Side-chain substitutions in a minibinder against a HIT family protein

The target is a histidine triad (HIT) family protein from Candidatus Kryptonia. Its binding site is built from helices and loops, and combines a largely polar stretch near the N-terminus with a hydrophobic patch from later in the chain.

Target sequence: MGTKLQENCVFCKIIEGSEKAEILYENEHIISILDINPVNFGHALVIPKKHYDDFLSLPEELYSYLLSAVKIVAGAIMSSIEPKPGGFNILSNNGFVAGQRIFHVHFHVIPRYSNDGLKFKPVVKKYTDEELKKYANLIRQKINEPKTQII

The starting design is a 93-residue minibinder: HESRAARARRLREIALAAIDLLDEGPAHSKGNAGSFVDGVYKQFPLEDPRHRRRLEEIEALAERGDSSPASLERVARELRALMRELAEAYARQ

Here is the predicted structure of the unmutated complex.
Amino acid sequence: MGTKLQENCVFCKIIEGSEKAEILYENEHIISILDINPVNFGHALVIPKKHYDDFLSLPEELYSYLLSAVKIVAGAIMSSIEPKPGGFNILSNNGFVAGQRIFHVHFHVIPRYSNDGLKFKPVVKKYTDEELKKYANLIRQKINEPKTQII
Amino acid sequence: HESRAARARRLREIALAAIDLLDEGPAHSKGNAGSFVDGVYKQFPLEDPRHRRRLEEIEALAERGDSSPASLERVARELRALMRELAEAYARQ
């Protein structure tokens, strides 16, 4: 074996067949599996077969493949799981601070129910008018500097 | 440019977040444990060779282990200890 896959990456192991998972959907570029620690039953993952650490490292050629697979999997979840979910989240965590545990980019598709114990209850912050303009300008500047957008 | 103090504060926050993730359990199969080790390599510069050596030891521990609760809990415990050491180191600058 001349090339080594990411030896620590559980998703790479699943893709190569050395670790088991319940595969929901698969094509040349994408694999979707059940999450073995689901937030709610039916919680799925949509994963590019090639290893990229996070969303910012994902090449543009995979964007449509990933988004299409997310739509297929979400549609299947919403039309098959009983009781029928009231909605779903699409979530990609990037960095430990944002809850990323596996540094191989993936999208969660999470079926949701009223009072399902999942709480997105942030302490919201408030801008002054000056702060609002400052943060907007900082972000716009980086968007207009293509080379410096990547850290 | 990010100041040295701001960088240390950010890295400490990342270490504390990693501890919170480890405390949430049950995120660890053998594969998940190895993936978490990779996350530590990616999120920290590990400029102190003592920290890098500790991570390499934990990596080896995870690789030789299995997915039994005892094996996974041992790796998680070692990772938590390392994250605590990093958080303390960054708090001192």

All structures and binding outcomes here are computer predictions, not measurements.

At the start, binder Ile14, Ala17, Ala18 and Leu21 of helix 1 gather around target Phe96, along with Phe36, Val40 and Gln43 of helix 2 and Phe44 in the following loop. Binder Ser35, Asp38 and Glu59 meet target Asn8. Salt bridges join binder Glu24 to target Arg101 and binder Lys42 to target Asp53. Each variant makes one substitution in the parent, meaning the best design so far, and is compared with it.

1. Does changing glutamine 43 to methionine make the binder bind the target better? Prediction: No, it binds far worse. In the parent, Gln43 on helix 2 lies against target Phe96 and Phe103 and hydrogen bonds to the Phe96 backbone. The variant has no reliably modelled binding position. Methionine has a similar reach but lacks the amide, which suggests that the hydrogen bond matters even in these aromatic surroundings.

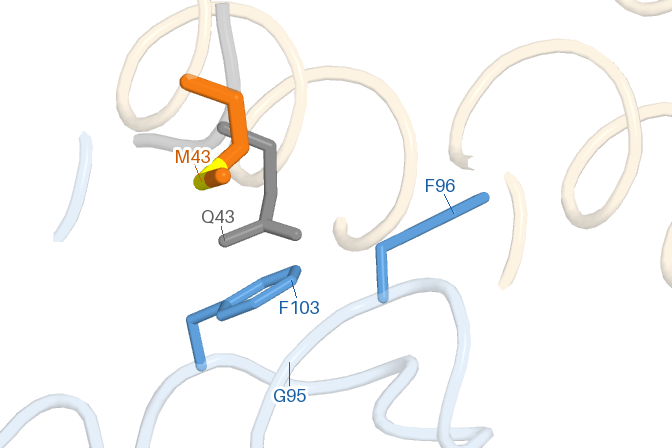
Glutamine 43 to methionine, with the old side chain in gray, the new one in orange, and target Gly95, Phe96 and Phe103 in blue. Dashes in these pictures mark polar contacts in a single prediction; the text counts only contacts that most of the models share.

2. Does glycine 39 to aspartate do anything to binding at all? Prediction: Yes, it weakens it greatly. Binder Gly39, on helix 2, only grazes target Phe96 and Phe103. With aspartate there, the complex cannot be modelled with confidence. A likely reason is that the helix passes too close to these rings to admit the side chain, and burying a charge would add to the cost.

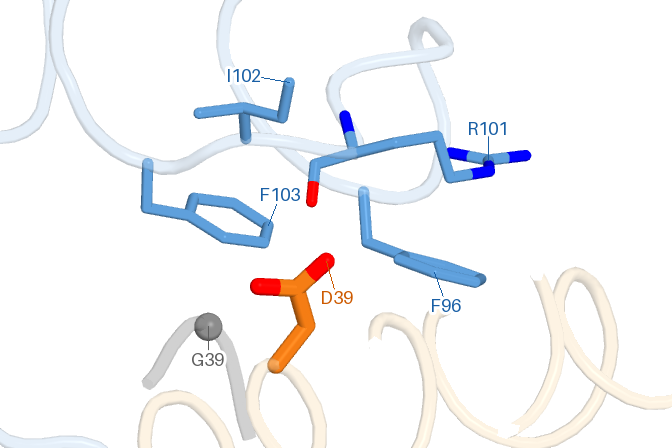
Glycine 39 to aspartate, beside target Phe96, Arg101, Ile102 and Phe103.

3. Does the glycine 39 to tyrosine variant bind the target less well than the parent? Prediction: Yes, far less well. Tyrosine could in principle stack with target Phe96 or Phe103, yet no dependable binding arrangement emerges. Since both a charged and an aromatic replacement fare badly, lack of room is the simplest inference, and Gly39 stays.

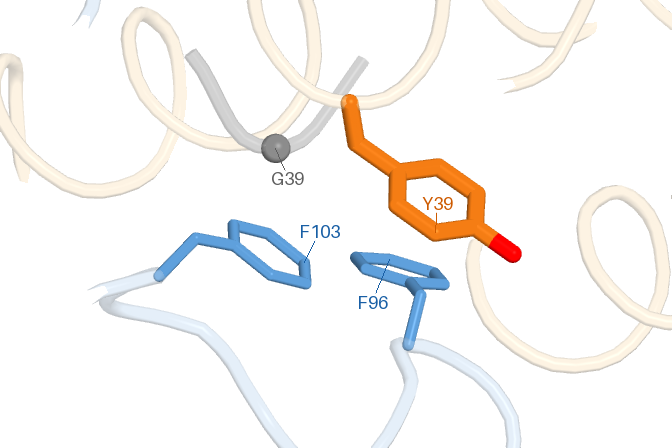
Glycine 39 to tyrosine, beside target Phe96 and Phe103.

4. Should glycine 31 to serine be carried forward? Prediction: Yes, it seems to boost binding. Binder Gly31, on helix 2, makes only glancing contact with target Asn8, Val10 and Glu19. Serine rests against Val10 and hydrogen bonds to target Lys13 and Glu19. Its small hydroxyl can both donate and accept hydrogen bonds, which probably suits these oppositely charged neighbours. This variant becomes the parent.

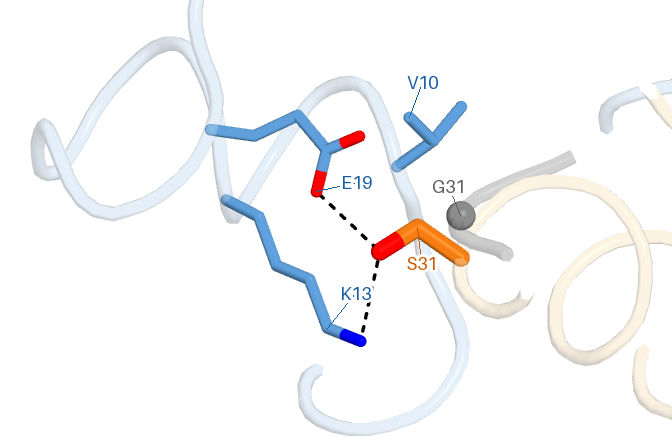
Glycine 31 to serine, with target Val10, Lys13 and Glu19.

5. Would the binder bind better or worse after changing phenylalanine 36 to valine? Prediction: Much worse, apparently. Binder Phe36, on helix 2, presses against target Phe96, whereas the valine variant cannot be placed on the target with any certainty. Valine is hydrophobic too, but it is shorter and less favorable in a helix, so it probably cannot replace the broad surface of the ring.

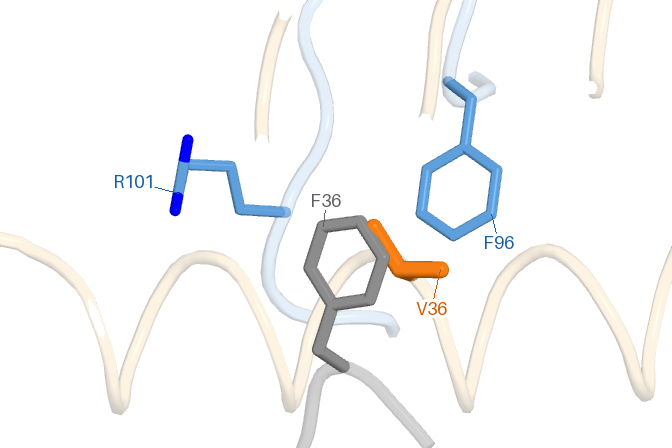
Phenylalanine 36 to valine, laid onto the parent's pose, with target Phe96 and Arg101.

6. What does phenylalanine 36 to glutamate do to the binder's affinity for the target? Prediction: It lowers it sharply. Again the ring that meets target Phe96 is gone, and the modelled complex is unreliable. Glutamate reaches further than valine but would bring a charge into a hydrophobic cluster. Together, the two variants suggest that this position needs both bulk and nonpolar character. The parent keeps Phe36.

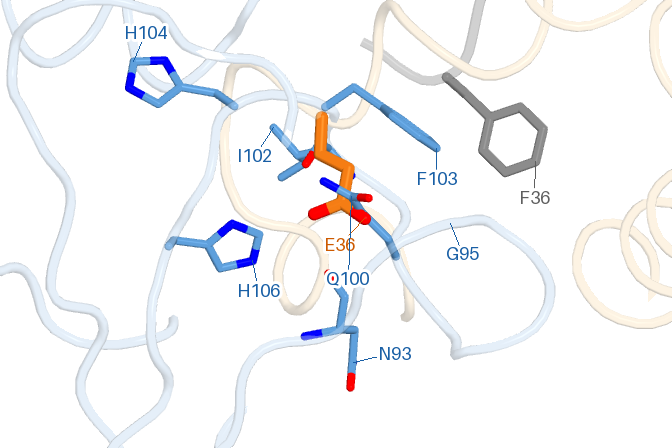
Phenylalanine 36 to glutamate, laid onto the parent's pose, with target residues including Gln100, Ile102, Phe103 and His104.

7. Does alanine 18 to lysine make the binder bind better? Prediction: No, it binds far worse. Binder Ala18, on helix 1, sets its methyl group against target Phe96. The lysine variant yields no trustworthy structure from which to read contacts. A long, charged side chain presumably fits poorly among the nonpolar residues enclosing that ring, and alanine is retained.

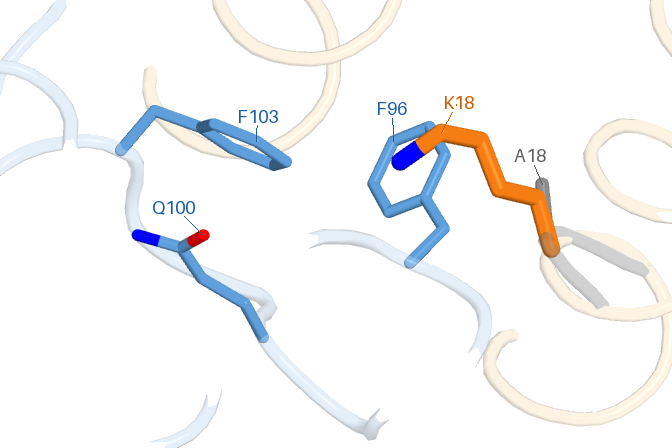
Alanine 18 to lysine, laid onto the parent's pose, with target Phe96, Gln100 and Phe103.

8. Does glycine 34 to leucine have any effect on binding? Prediction: Yes, it strengthens it greatly. Binder Gly34, on helix 2, hardly reaches target Asn8, while leucine lies against it. A hydrogen bond from binder Ser29 to target Glu19 is lost. The added packing may outweigh that loss, and leucine may also steady the helix, since it favors helical structure much more than glycine does. The new parent carries Ser31 and Leu34.

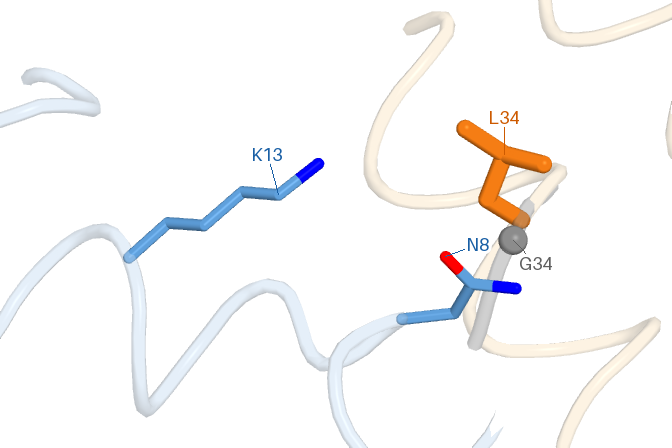
Glycine 34 to leucine, with target Asn8 and Lys13.

9. Does the leucine 34 to tyrosine variant bind less well than the parent? Prediction: Yes, less well. Tyrosine also contacts target Asn8, and the bond from binder Ser29 to target Glu19 returns. However, hydrogen bonds from binder Lys42 to target His51 and from binder Glu59 to target Asn8 disappear. The larger ring may shift how the binder sits, at the expense of contacts elsewhere. Leu34 stays.

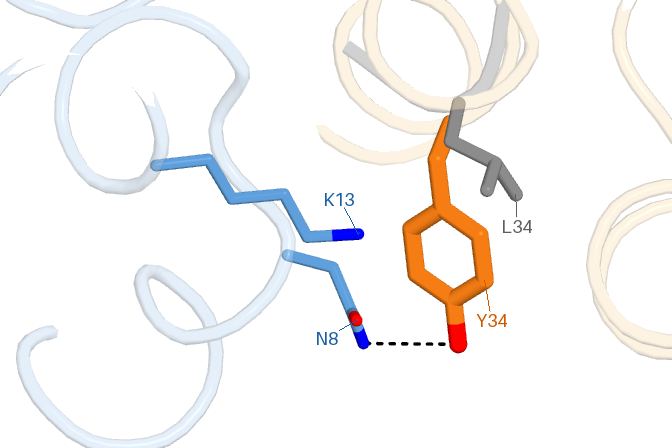
Leucine 34 to tyrosine, with target Asn8 and Lys13.

10. Should asparagine 32 to isoleucine be carried forward? Prediction: No, it seems to undermine binding severely. Binder Asn32, on helix 2, only brushes target Val10 and Ile102, and the variant has no convincing fit to the target. Such light contacts do not explain so large a loss. Isoleucine's branching near the backbone may be awkward here, even though the neighbours are hydrophobic.

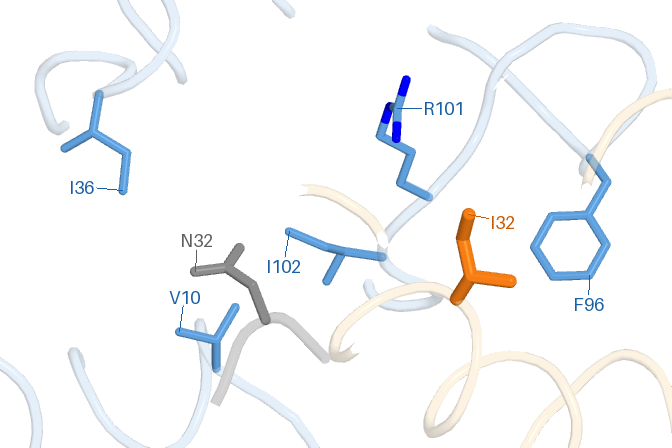
Asparagine 32 to isoleucine, laid onto the parent's pose, with target Val10, Ile36, Phe96, Arg101 and Ile102.

11. Would binding be better or worse after changing serine 35 to glutamine? Prediction: Far worse, apparently. In the parent, Ser35 on helix 2 hydrogen bonds to the backbone of target Val10 and sits against target Ile102. Glutamine touches target Asn8, Cys9, Val10 and Ile102 but lacks that bond. Binder Asp38 gains contact with target Leu5, while binder Ser31 loses its packing with Val10 and its bond to target Glu19, and binder Glu59 loses its bond to Asn8. The longer side chain seems to trade well-placed hydrogen bonds for less useful contact.

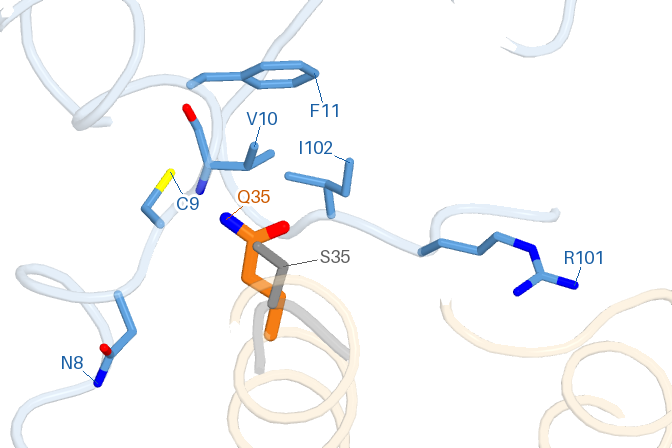
Serine 35 to glutamine, with target residues including Asn8, Cys9, Val10 and Ile102.

12. What does aspartate 38 to threonine do to affinity? Prediction: It lowers it greatly. In this parent, Asp38 on helix 2 has only marginal contact with target Leu5, Gln6, Asn8 and Phe103. With threonine, the binder's placement becomes uncertain, and the contacts do not show why. The lost charge or threonine's weaker preference for helices could contribute. Asp38 is kept.

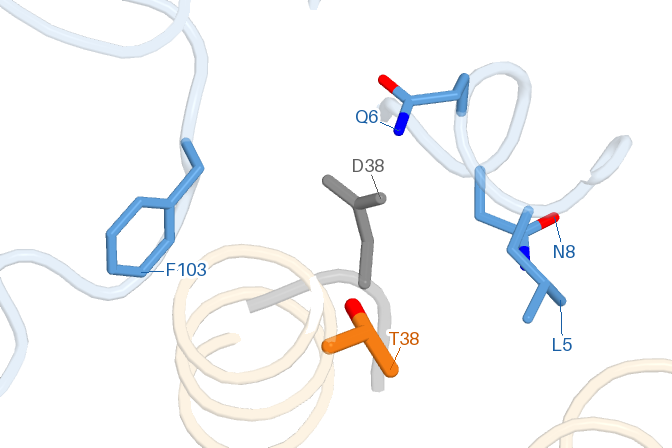
Aspartate 38 to threonine, laid onto the parent's pose, with target Leu5, Gln6, Asn8 and Phe103.

13. Does valine 40 to isoleucine make the binder bind better? Prediction: No, binding stays about the same. At this helix 2 position, both side chains lean on target Phe96. Both are branched and hydrophobic, and the extra carbon appears to be tolerated without adding anything useful. The parent keeps Val40.

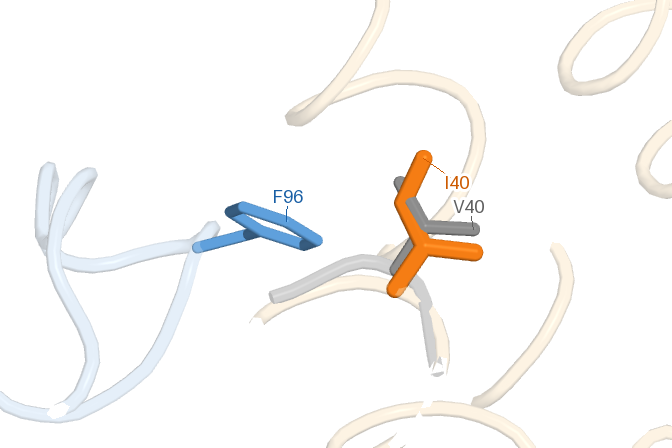
Valine 40 to isoleucine, beside target Phe96.

14. Does serine 35 to alanine do anything to binding? Prediction: Yes, it weakens it. Without the hydroxyl, binder residue 35 loses its hydrogen bond to the backbone of target Val10 and only skims target Asn8, Arg101 and Ile102. Alanine is small and suits helices, so the loss points to a role for the hydroxyl itself.

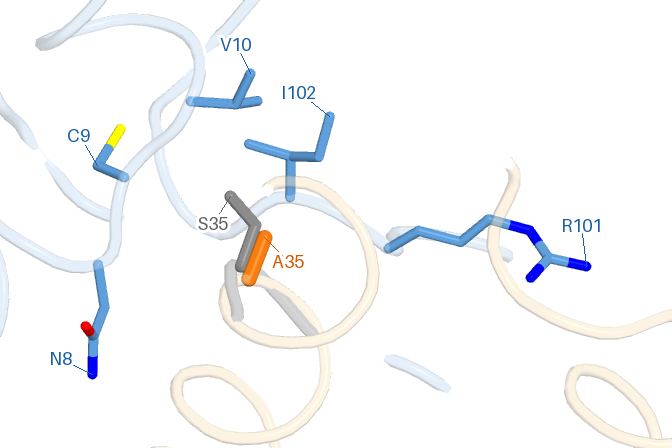
Serine 35 to alanine, with target Asn8, Cys9, Val10, Arg101 and Ile102.

15. Does the serine 35 to tyrosine variant bind less well than the parent? Prediction: Yes, far less well. No credible complex is obtained. Tyrosine has a hydroxyl, but carries it beyond a bulky ring that probably cannot fit where serine meets target Val10 and Ile102. With the glutamine and alanine results, this suggests that the position needs both small size and a hydrogen-bonding group. Ser35 stays.

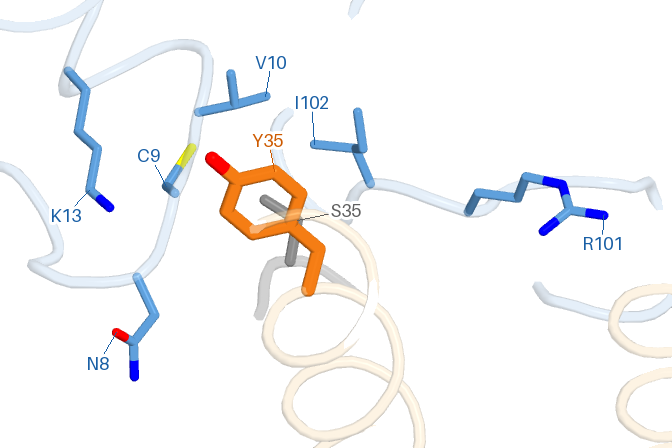
Serine 35 to tyrosine, with target residues including Asn8, Val10, Lys13 and Ile102.

16. Should glutamate 63 to lysine be carried forward? Prediction: Yes, it seems to boost binding. Binder Glu63, on helix 3, scarcely contacts target Asn8. Lysine forms a salt bridge with target Glu7, and binder Asp38 now rests against Asn8 and hydrogen bonds to it. Reversing the charge plausibly turns repulsion from Glu7 into attraction, and the substitution is kept.

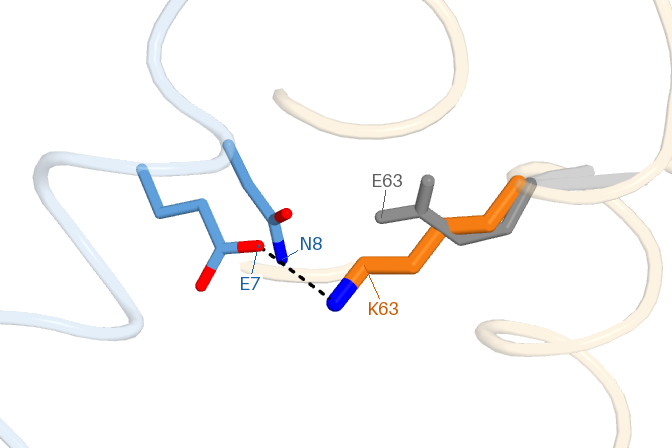
Glutamate 63 to lysine, with target Glu7 and Asn8.

The best design overall combines glycine 31 to serine, glycine 34 to leucine and glutamate 63 to lysine. It is predicted to bind far better than the starting design, and its interface is modelled with confidence.

Final sequence: HESRAARARRLREIALAAIDLLDEGPAHSKSNALSFVDGVYKQFPLEDPRHRRRLEEIEALAKRGDSSPASLERVARELRALMRELAEAYARQ

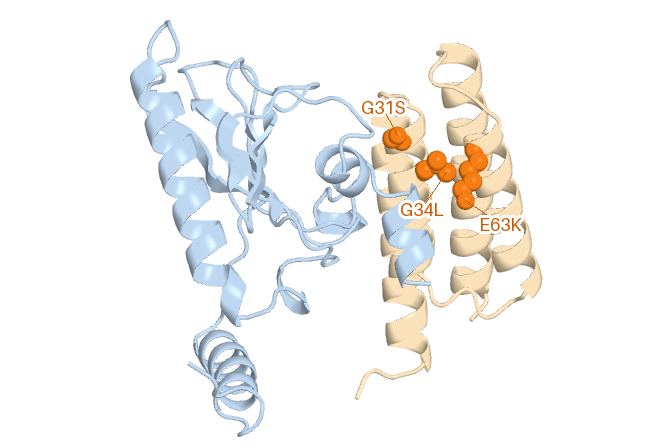
The whole final complex, with the target in pale blue, the binder in pale orange, and the side chains that differ from the start as orange spheres.

Against this target, the predictions favor a close-fitting, mostly hydrophobic enclosure for target Phe96. On the binder, that means a small alanine at 18, a large nonpolar ring at 36, glycine at 39, valine or isoleucine at 40, and a glutamine at 43 that can bond to the target backbone. Binder Ile14, Ala17, Leu21 and Phe44 complete the enclosure, and Glu24 and Lys42 supply salt bridges, although no variant tests these positions.

Along the target's N-terminal stretch, the predictions favor small hydrogen-bonding serines at binder positions 31 and 35, leucine at 34 against target Asn8, and a positive side chain at 63 opposite target Glu7. They also favor keeping binder Asn32 and Asp38, each over the one replacement tried. The changes to avoid, by the same predictions, are charge or extra bulk at binder positions 18 and 39, a smaller or charged residue at 36, tyrosine in place of leucine at 34, a large residue at 35, and loss of the hydrogen-bonding groups at 35 and 43.